# A helical minibinder against phosphohistidine phosphatase

The target was the 14 kDa phosphohistidine phosphatase of the common marmoset, Callithrix jacchus. Its binding site was made mostly of loops, with contributions from strands and a helix.

Target sequence: MAAAGLAHIPDVDIDSDGVFKYVLIRIHSAPRSGAPAAESKEIVRGYKWAEYHADIYDKVSGDMQKQGCDCECLGGGRISHQSQDKKIHVYGYSMAYGPAQHSISTEKIKAKYPDYEVTWANDGY

Starting binder, 64 residues: EESERERRRRRRRYIRLAMRELRENDIRGVDAEDVLEVFRRYSDFVAFWERVRRFVEEVKRRRQ

Predicted starting complex, target first:
């Protein structure tokens, strides 16, 4: 597989239908010591299987480390994904990692789901 | 060593205290499962409460 910086890593990977936890992650192409400034981008990950935000972050950051990337968790929340209505709502908080900036997450989600109504709120509505 | 019964009592106490603090600061969108995640990560009250207080301050900063 060709390593093309961070472009091969999807900006958004979320489950469909339901309410589930999500995290916003900044990934760095983590050069070894002495390399030029690394690329970075934010990615959105949310999964029904996760009981805790840490379950998502640990899994994703582990996968990224295998690719030589560093990660930092920028916070979390929840996603309500209603595919029948083409609606996604991003809200809430992670106490473990702090509140994500949902406006960033929403802009990335809109790019993947351009025909959806994507909204956000800080509180759990 | 702490028994399972004692751990459940401590868990309930920590959750109750954290939820009260969140309510007193008008913070919604956090439920008992979110607090449980923090409880699982910290072995003593001082560390647990410091995380709760830091979270409250982060939310307040986001609101500004």
């Amino acid at each position: 597989m060709a390593a093309a910086g961070l472009a091969h890593i999807p900006d958004v990977d979320i489950d469909s239908d339901g309410v589930f936890k999500y995290v916003l992650i900044r990934i760095h192409s983590a050069p070894r010591s002495g390399a030029p400034a690394a690329e970075s981008k934010e990615i959105v990950r949310g999964y029904k299987w996760a009981e805790y935000h840490a379950d998502i972050y640990d899994k994703v950051s582990g996968d990224m480390q295998k690719q030589g990337c560093d990660c930092e968790c920028l916070g979390g929340g929840r996603i309500s994904h209603q595919s029948q209505d083409k609606k996604i709502h991003v809200y809430g908080y992670s106490m473990a990692y702090g509140p994500a900036q949902h406006s960033i997450s929403t802009e990335k989600i809109k790019a993947k789901y351009p025909d959806y109504e994507v909204t956000w709120a800080n509180d759990g509505y | 060593e702490e028994s399972e019964r004692e751990r459940r009592r401590r868990r309930r106490r920590y959750i109750r205290l954290a939820m009260r603090e969140l309510r007193e600061n008008d913070i919604r969108g956090v439920d008992a499962e979110d607090v449980l995640e923090v409880f699982r990560r910290y072995s003593d009250f001082v560390a647990f409460w410091e995380r709760v207080r830091r979270f409250v301050e982060e939310v307040k900063r986001r609101r500004q």

On the target, the site took in the loop from Y93 to P99, the basic strand residues K21 and R78, and a patch around Y52. The binder approached mainly with helices 2 and 3 and the loop preceding helix 2. All structures and effects on binding described here came from computation, not from experiment. Each step mutated the best design so far, called the template, and was judged against it.

## Helix 3 and the Y93–P99 loop

The first step, F55I, was computed to be strongly unfavorable. The binder's F55 had lain against the target's Y93, S94, M95 and P99, and with isoleucine the complex could not be placed reliably. A smaller, branched side chain probably could not cover this loop as the flat ring had.

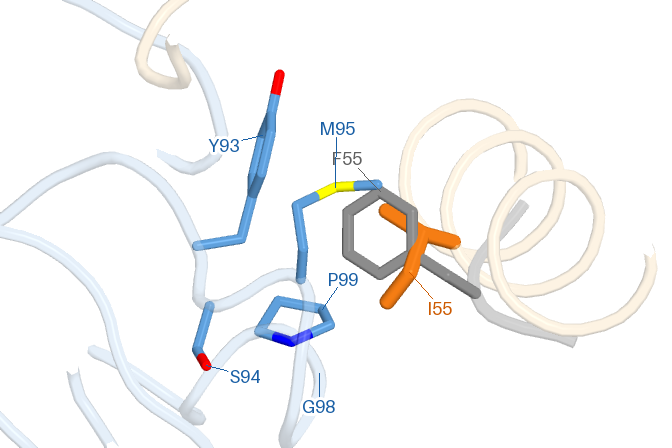
F55I, with the old side chain in gray, the new one in orange, and target residues including Y93, M95 and P99 in blue. Throughout, dashed lines are the polar contacts of just the one model drawn; the text counts only contacts that most of the models share.

## Around K21, Y93 and R78

E33S, early in helix 2, was computed to be strongly favorable and became the template. A salt bridge to the target's K21 gave way to a hydrogen bond, and the binder's D34 gained packing against the target's M95. Serine may have satisfied the lysine at a lower desolvation cost while letting the helix settle.

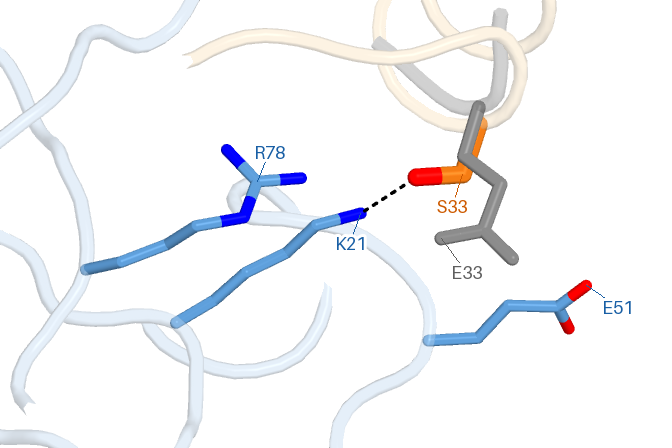
E33S beside the target's K21, E51 and R78.

The pair I27F/V52Y was computed to be highly unfavorable. In the template, the binder's loop residue I27 touched the target's Y93, and V52 in helix 3 touched the target's M95. The variant had no dependable binding mode, perhaps because one or both rings were too bulky.

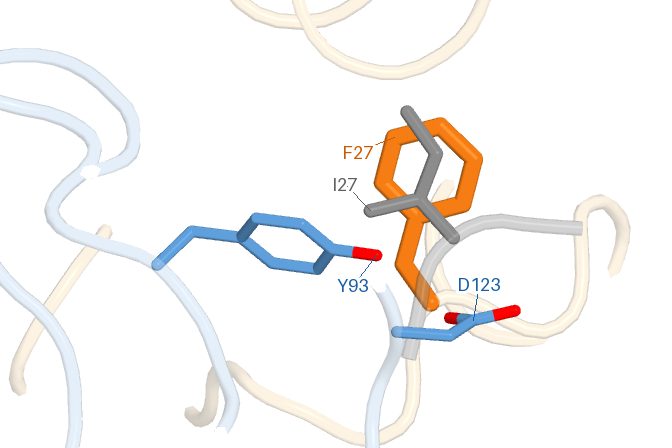
I27F with the target's Y93 and D123.

D31L, in the binder's loop, was also computed to be strongly unfavorable. Leucine still lay against the target's R78 but could not keep the salt bridge. The binder's D34 meanwhile paired with the target's K21 and left M95. Nonpolar contact was apparently a poor substitute for a charge opposite the arginine.

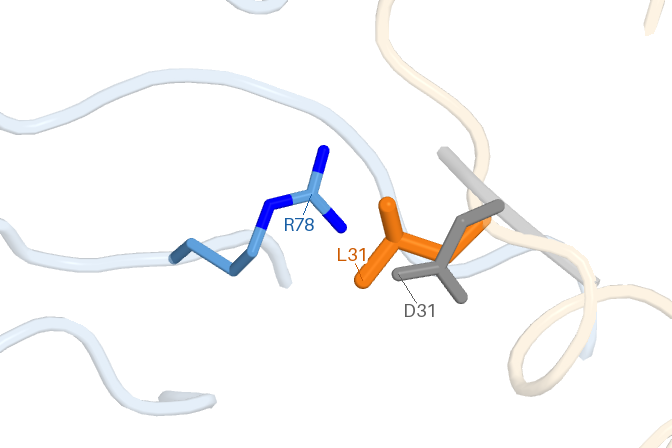
D31L next to the target's R78.

## Along M95 and P99

Next came D26S/R51G, computed to be unfavorable. Binder loop position 26 only grazed the target's D123 with either residue. In helix 3, glycine gave up R51's hydrogen bond to the target's M95 backbone, and F55 lost contact with the target's S94. R51G seemed the likelier cause, though it was not tested alone.

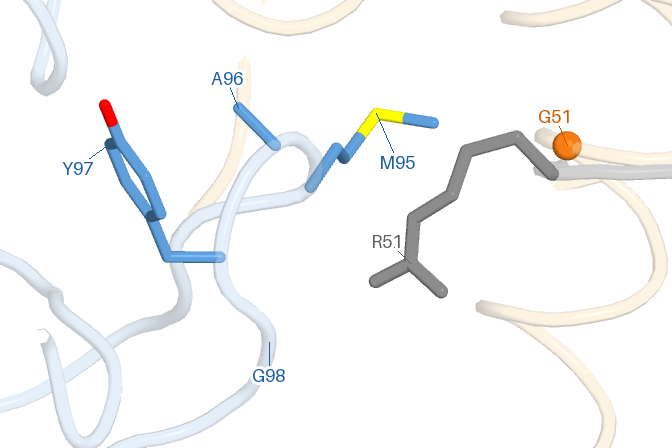
R51G alongside target residues M95 to G98.

V35F/E58I was computed to be very unfavorable. The binder's V35, in helix 2, had rested on the target's M95, and E58, in helix 3, on its P99. No trustworthy complex emerged afterward. Crowding by phenylalanine was plausible, but its effect could not be separated from that of E58I.

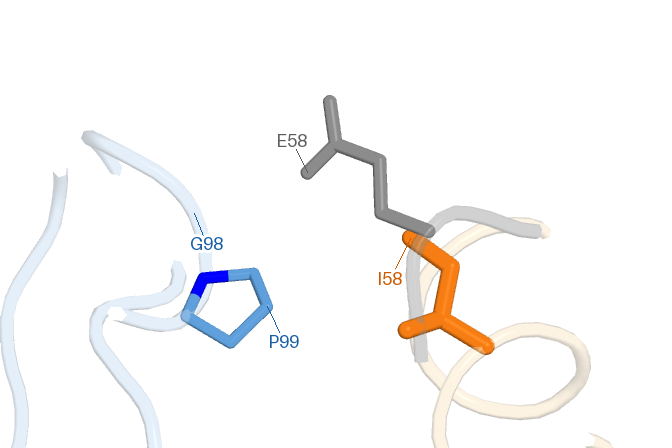
E58I near the target's G98 and P99.

## The binder's loop and neighboring helices

The combination G29V/F55K was computed to be strongly unfavorable. The backbone of the binder's G29 had hydrogen-bonded to the target's R78 and Y93 backbone, while F55 covered the target's Y93–P99 loop. The variant's placement was uncertain. Valine may have strained the turn, lysine may have put charge on a nonpolar patch, or both.

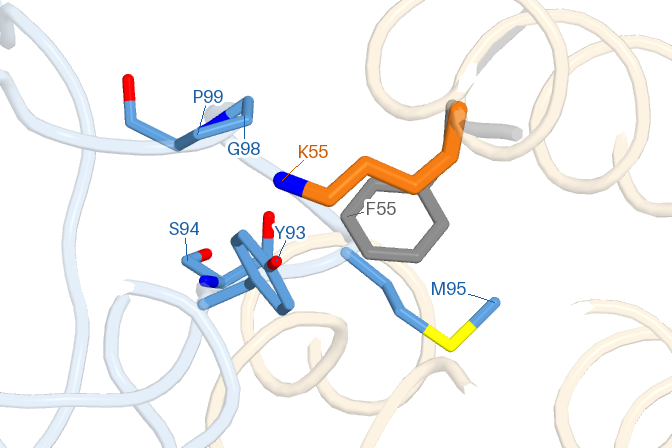
F55K laid onto the template's pose, with the target's Y93, M95 and P99.

R28E was computed to be roughly neutral, and the template kept its arginine. Both residues leaned on the target's D123 from the binder's loop, and E28 added a hydrogen bond to it through its own backbone. Tolerance of a reversal beside an aspartate suggested that charge mattered little here.

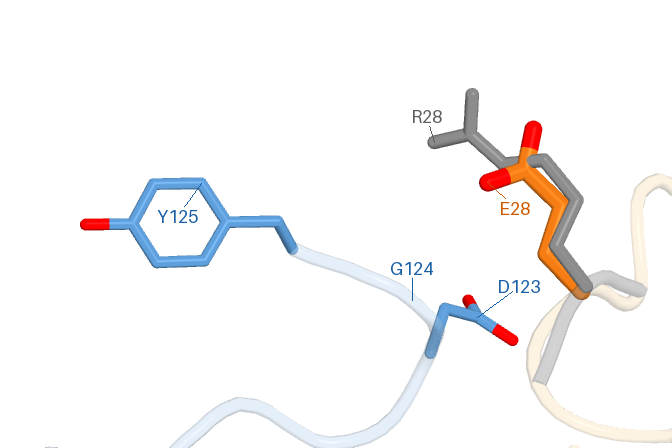
R28E with the target's D123, G124 and Y125.

In helix 2, D34V/L36K was computed to be highly unfavorable. The binder's D34 had formed a salt bridge with the target's R78 and touched its M95, while L36 lay on the target's Y52. No reliable arrangement remained. Removing an acid and adding a base near K21 and R78 may have spoiled the charge match with the target.

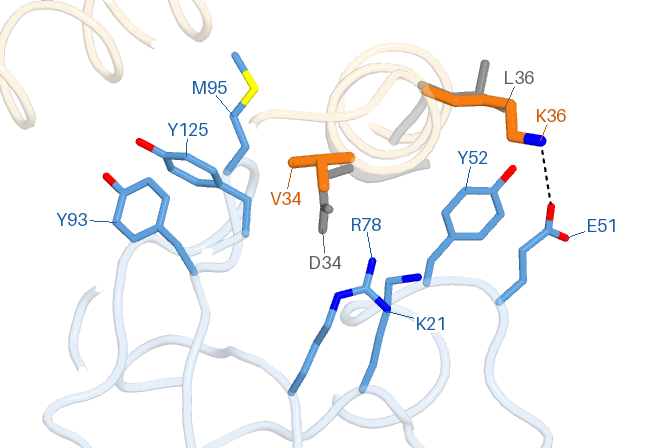
D34V/L36K among the target's K21, Y52, R78 and M95.

R28K was computed to make essentially no difference and was not kept. Where the binder's arginine had packed against the target's D123, lysine only brushed Y93, D123 and G124, again suggesting that this side chain contributed little.

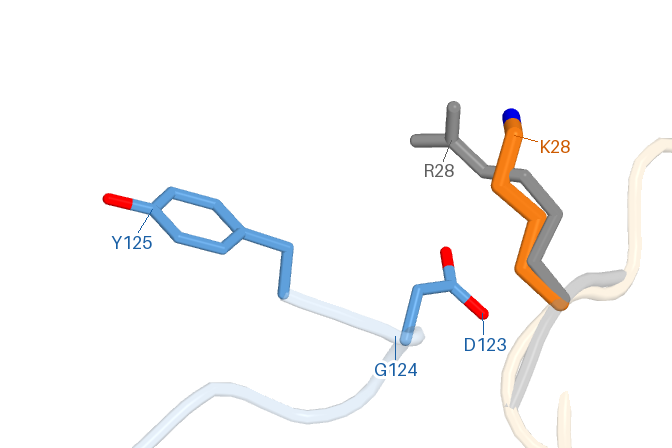
R28K beside target residues D123 to Y125.

## From K21 across to P99

S33R was computed to be unfavorable. Arginine traded the hydrogen bond to the target's K21 for a salt bridge with its E51 and packing on E51 and Y52, while the binder's F55 lost the target's S94. The new contacts evidently did not repay the losses.

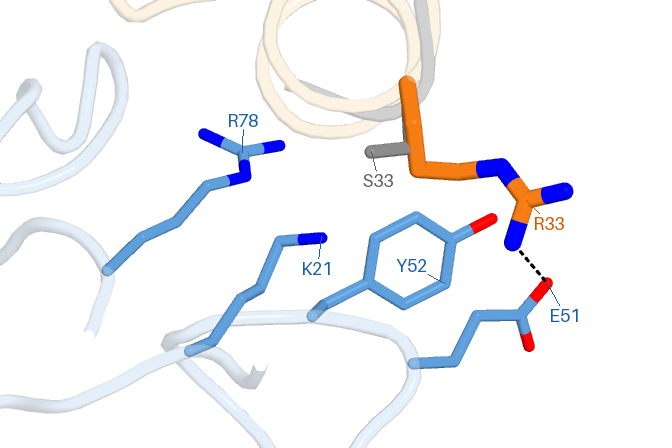
S33R with the target's K21, E51, Y52 and R78.

The double mutation R41M/E58M was likewise computed to be unfavorable. The methionines, in helices 2 and 3, preserved packing on the target's A96 and P99 respectively, but L22 in binder helix 1 lost touch with the target's M95. The contacts at the mutated positions did not explain the result.

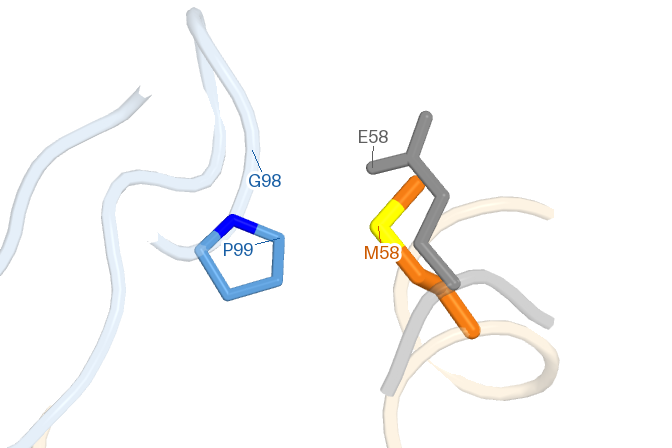
E58M beside the target's G98 and P99.

S33A was computed to be strongly unfavorable. Without the hydroxyl, the binder lost its hydrogen bond to the target's K21 and only skimmed K21, E51 and Y52. Small size alone therefore seemed insufficient: serine probably outdid glutamate, arginine and alanine by being both short and polar.

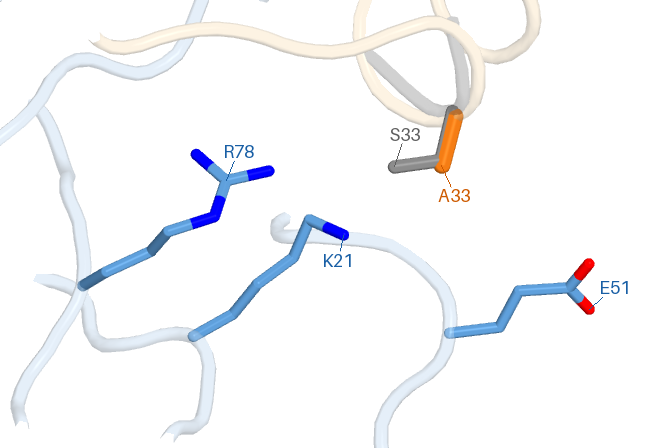
S33A near the target's K21, E51 and R78.

## Around Y93

In the binder's loop, G29N was computed to be very unfavorable. The backbone bond to the target's R78 survived, but the one to Y93 did not. Asparagine instead reached the target's Y91 and the backbone of D123 and G124, and the binder's D34 gained a salt bridge to the target's K21. Glycine may have allowed a conformation needed for pairing with Y93.

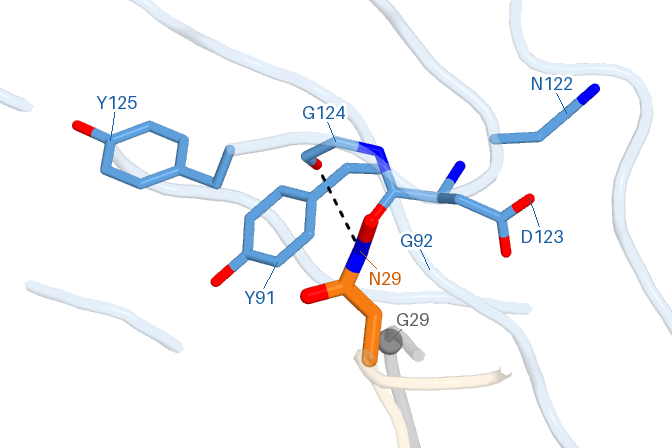
G29N with target residues including Y91, D123 and G124.

D34G/F55Y was computed to be strongly unfavorable, and the complex was left poorly defined. Glycine removed the binder carboxylate that had met the target's R78 and may have loosened helix 2. Tyrosine added a hydroxyl to the ring that had covered the target's Y93–P99 loop. Either could have been responsible.

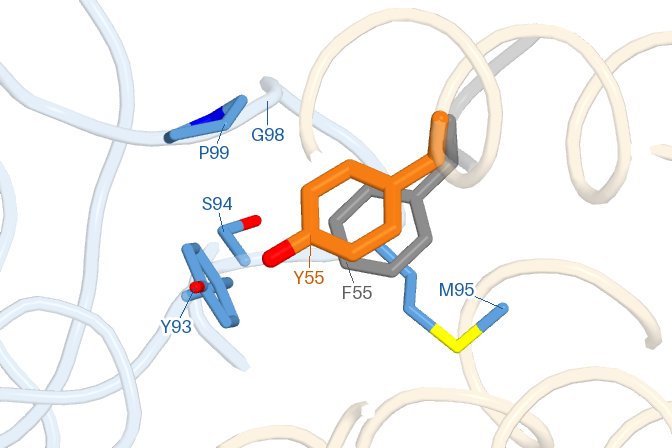
F55Y superposed on the template's pose, with the target's Y93, S94, M95 and P99.

V30N was computed to be highly unfavorable. Valine in the binder's loop had nestled against the target's Y93 and M95. Asparagine instead hydrogen-bonded to the Y93 backbone, and the binder's G29 lost its own bond there. The polar amide apparently cost both the packing and the main-chain pairing.

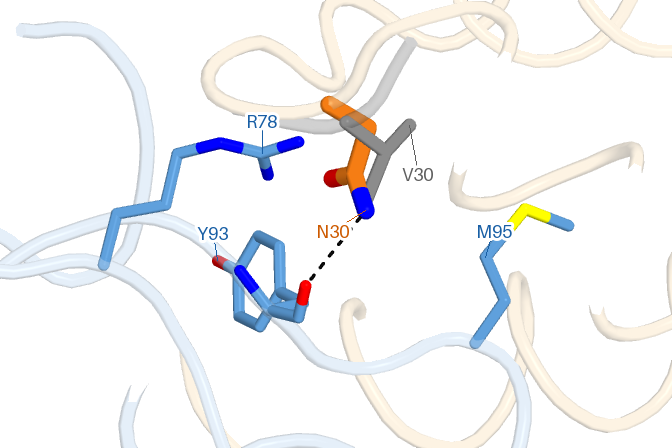
V30N among the target's R78, Y93 and M95.

## The surroundings of M95 and P99

V35A/R62V was computed to be favorable and was carried forward as the template. In helix 2, alanine kept only a glancing contact with the target's M95. In helix 3, valine stayed on the target's P99 but gave up arginine's contact with Q101 and its hydrogen bonds to the P99 and A100 backbone. These losses did not explain the gain, and neither mutation could be credited alone.

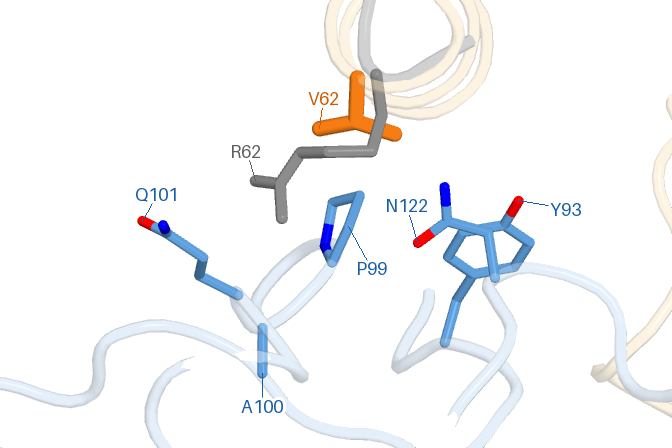
R62V with target residues including P99, A100 and Q101.

L22K/V62A was computed to be strongly unfavorable. The binder's L22 had met the target's M95, and V62 its P99, and the variant could not be docked with any certainty. A charge beside the methionine, reduced cover for the proline, or both may have been to blame.

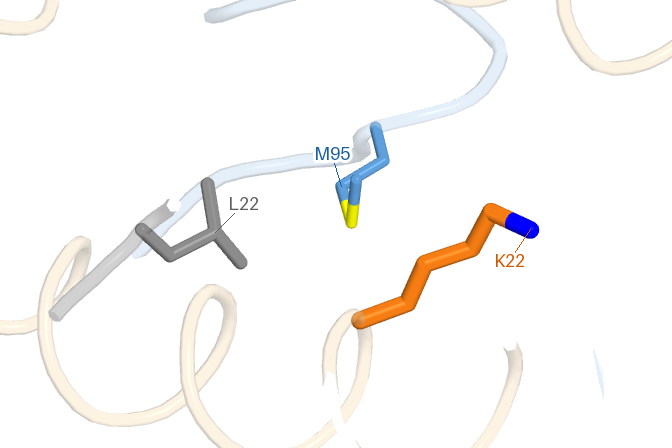
L22K laid onto the template's pose beside the target's M95.

## The whole interface

The best design carried E33S/V35A/R62V. It was computed to be far more favorable than the start, with a confidently predicted interface.

Final sequence: EESERERRRRRRRYIRLAMRELRENDIRGVDASDALEVFRRYSDFVAFWERVRRFVEEVKRVRQ

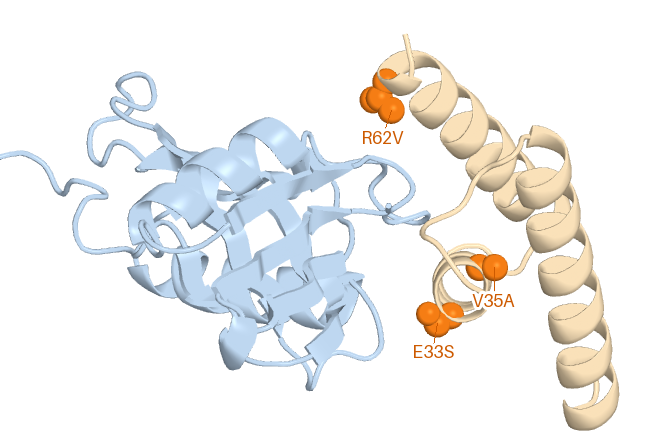
The final complex, with the target in pale blue, the binder in pale orange, and side chains that differ from the start as orange spheres.

The predictions favored nonpolar cover for the target's Y93 and M95, supplied by the binder's L22, I27, V30, V38, F55 and V59. Single mutations supported phenylalanine at 55 and valine at 30 most directly. They also supported glycine at binder position 29 for backbone pairing, aspartate at 31 opposite the target's R78, and serine at 33 opposite its K21.

The binder's D34 and R51 looked worth keeping, though they were changed only in pairs, and E37, which bonded to the target's H53 and A54 backbone, went untested. Binder position 28 tolerated either charge, and alanine at 35 was favored together with valine at 62.

The predictions argued against removing the acids facing the target's R78, putting polar groups into the nonpolar patch and, on paired evidence only, replacing its aliphatic residues with aromatic rings.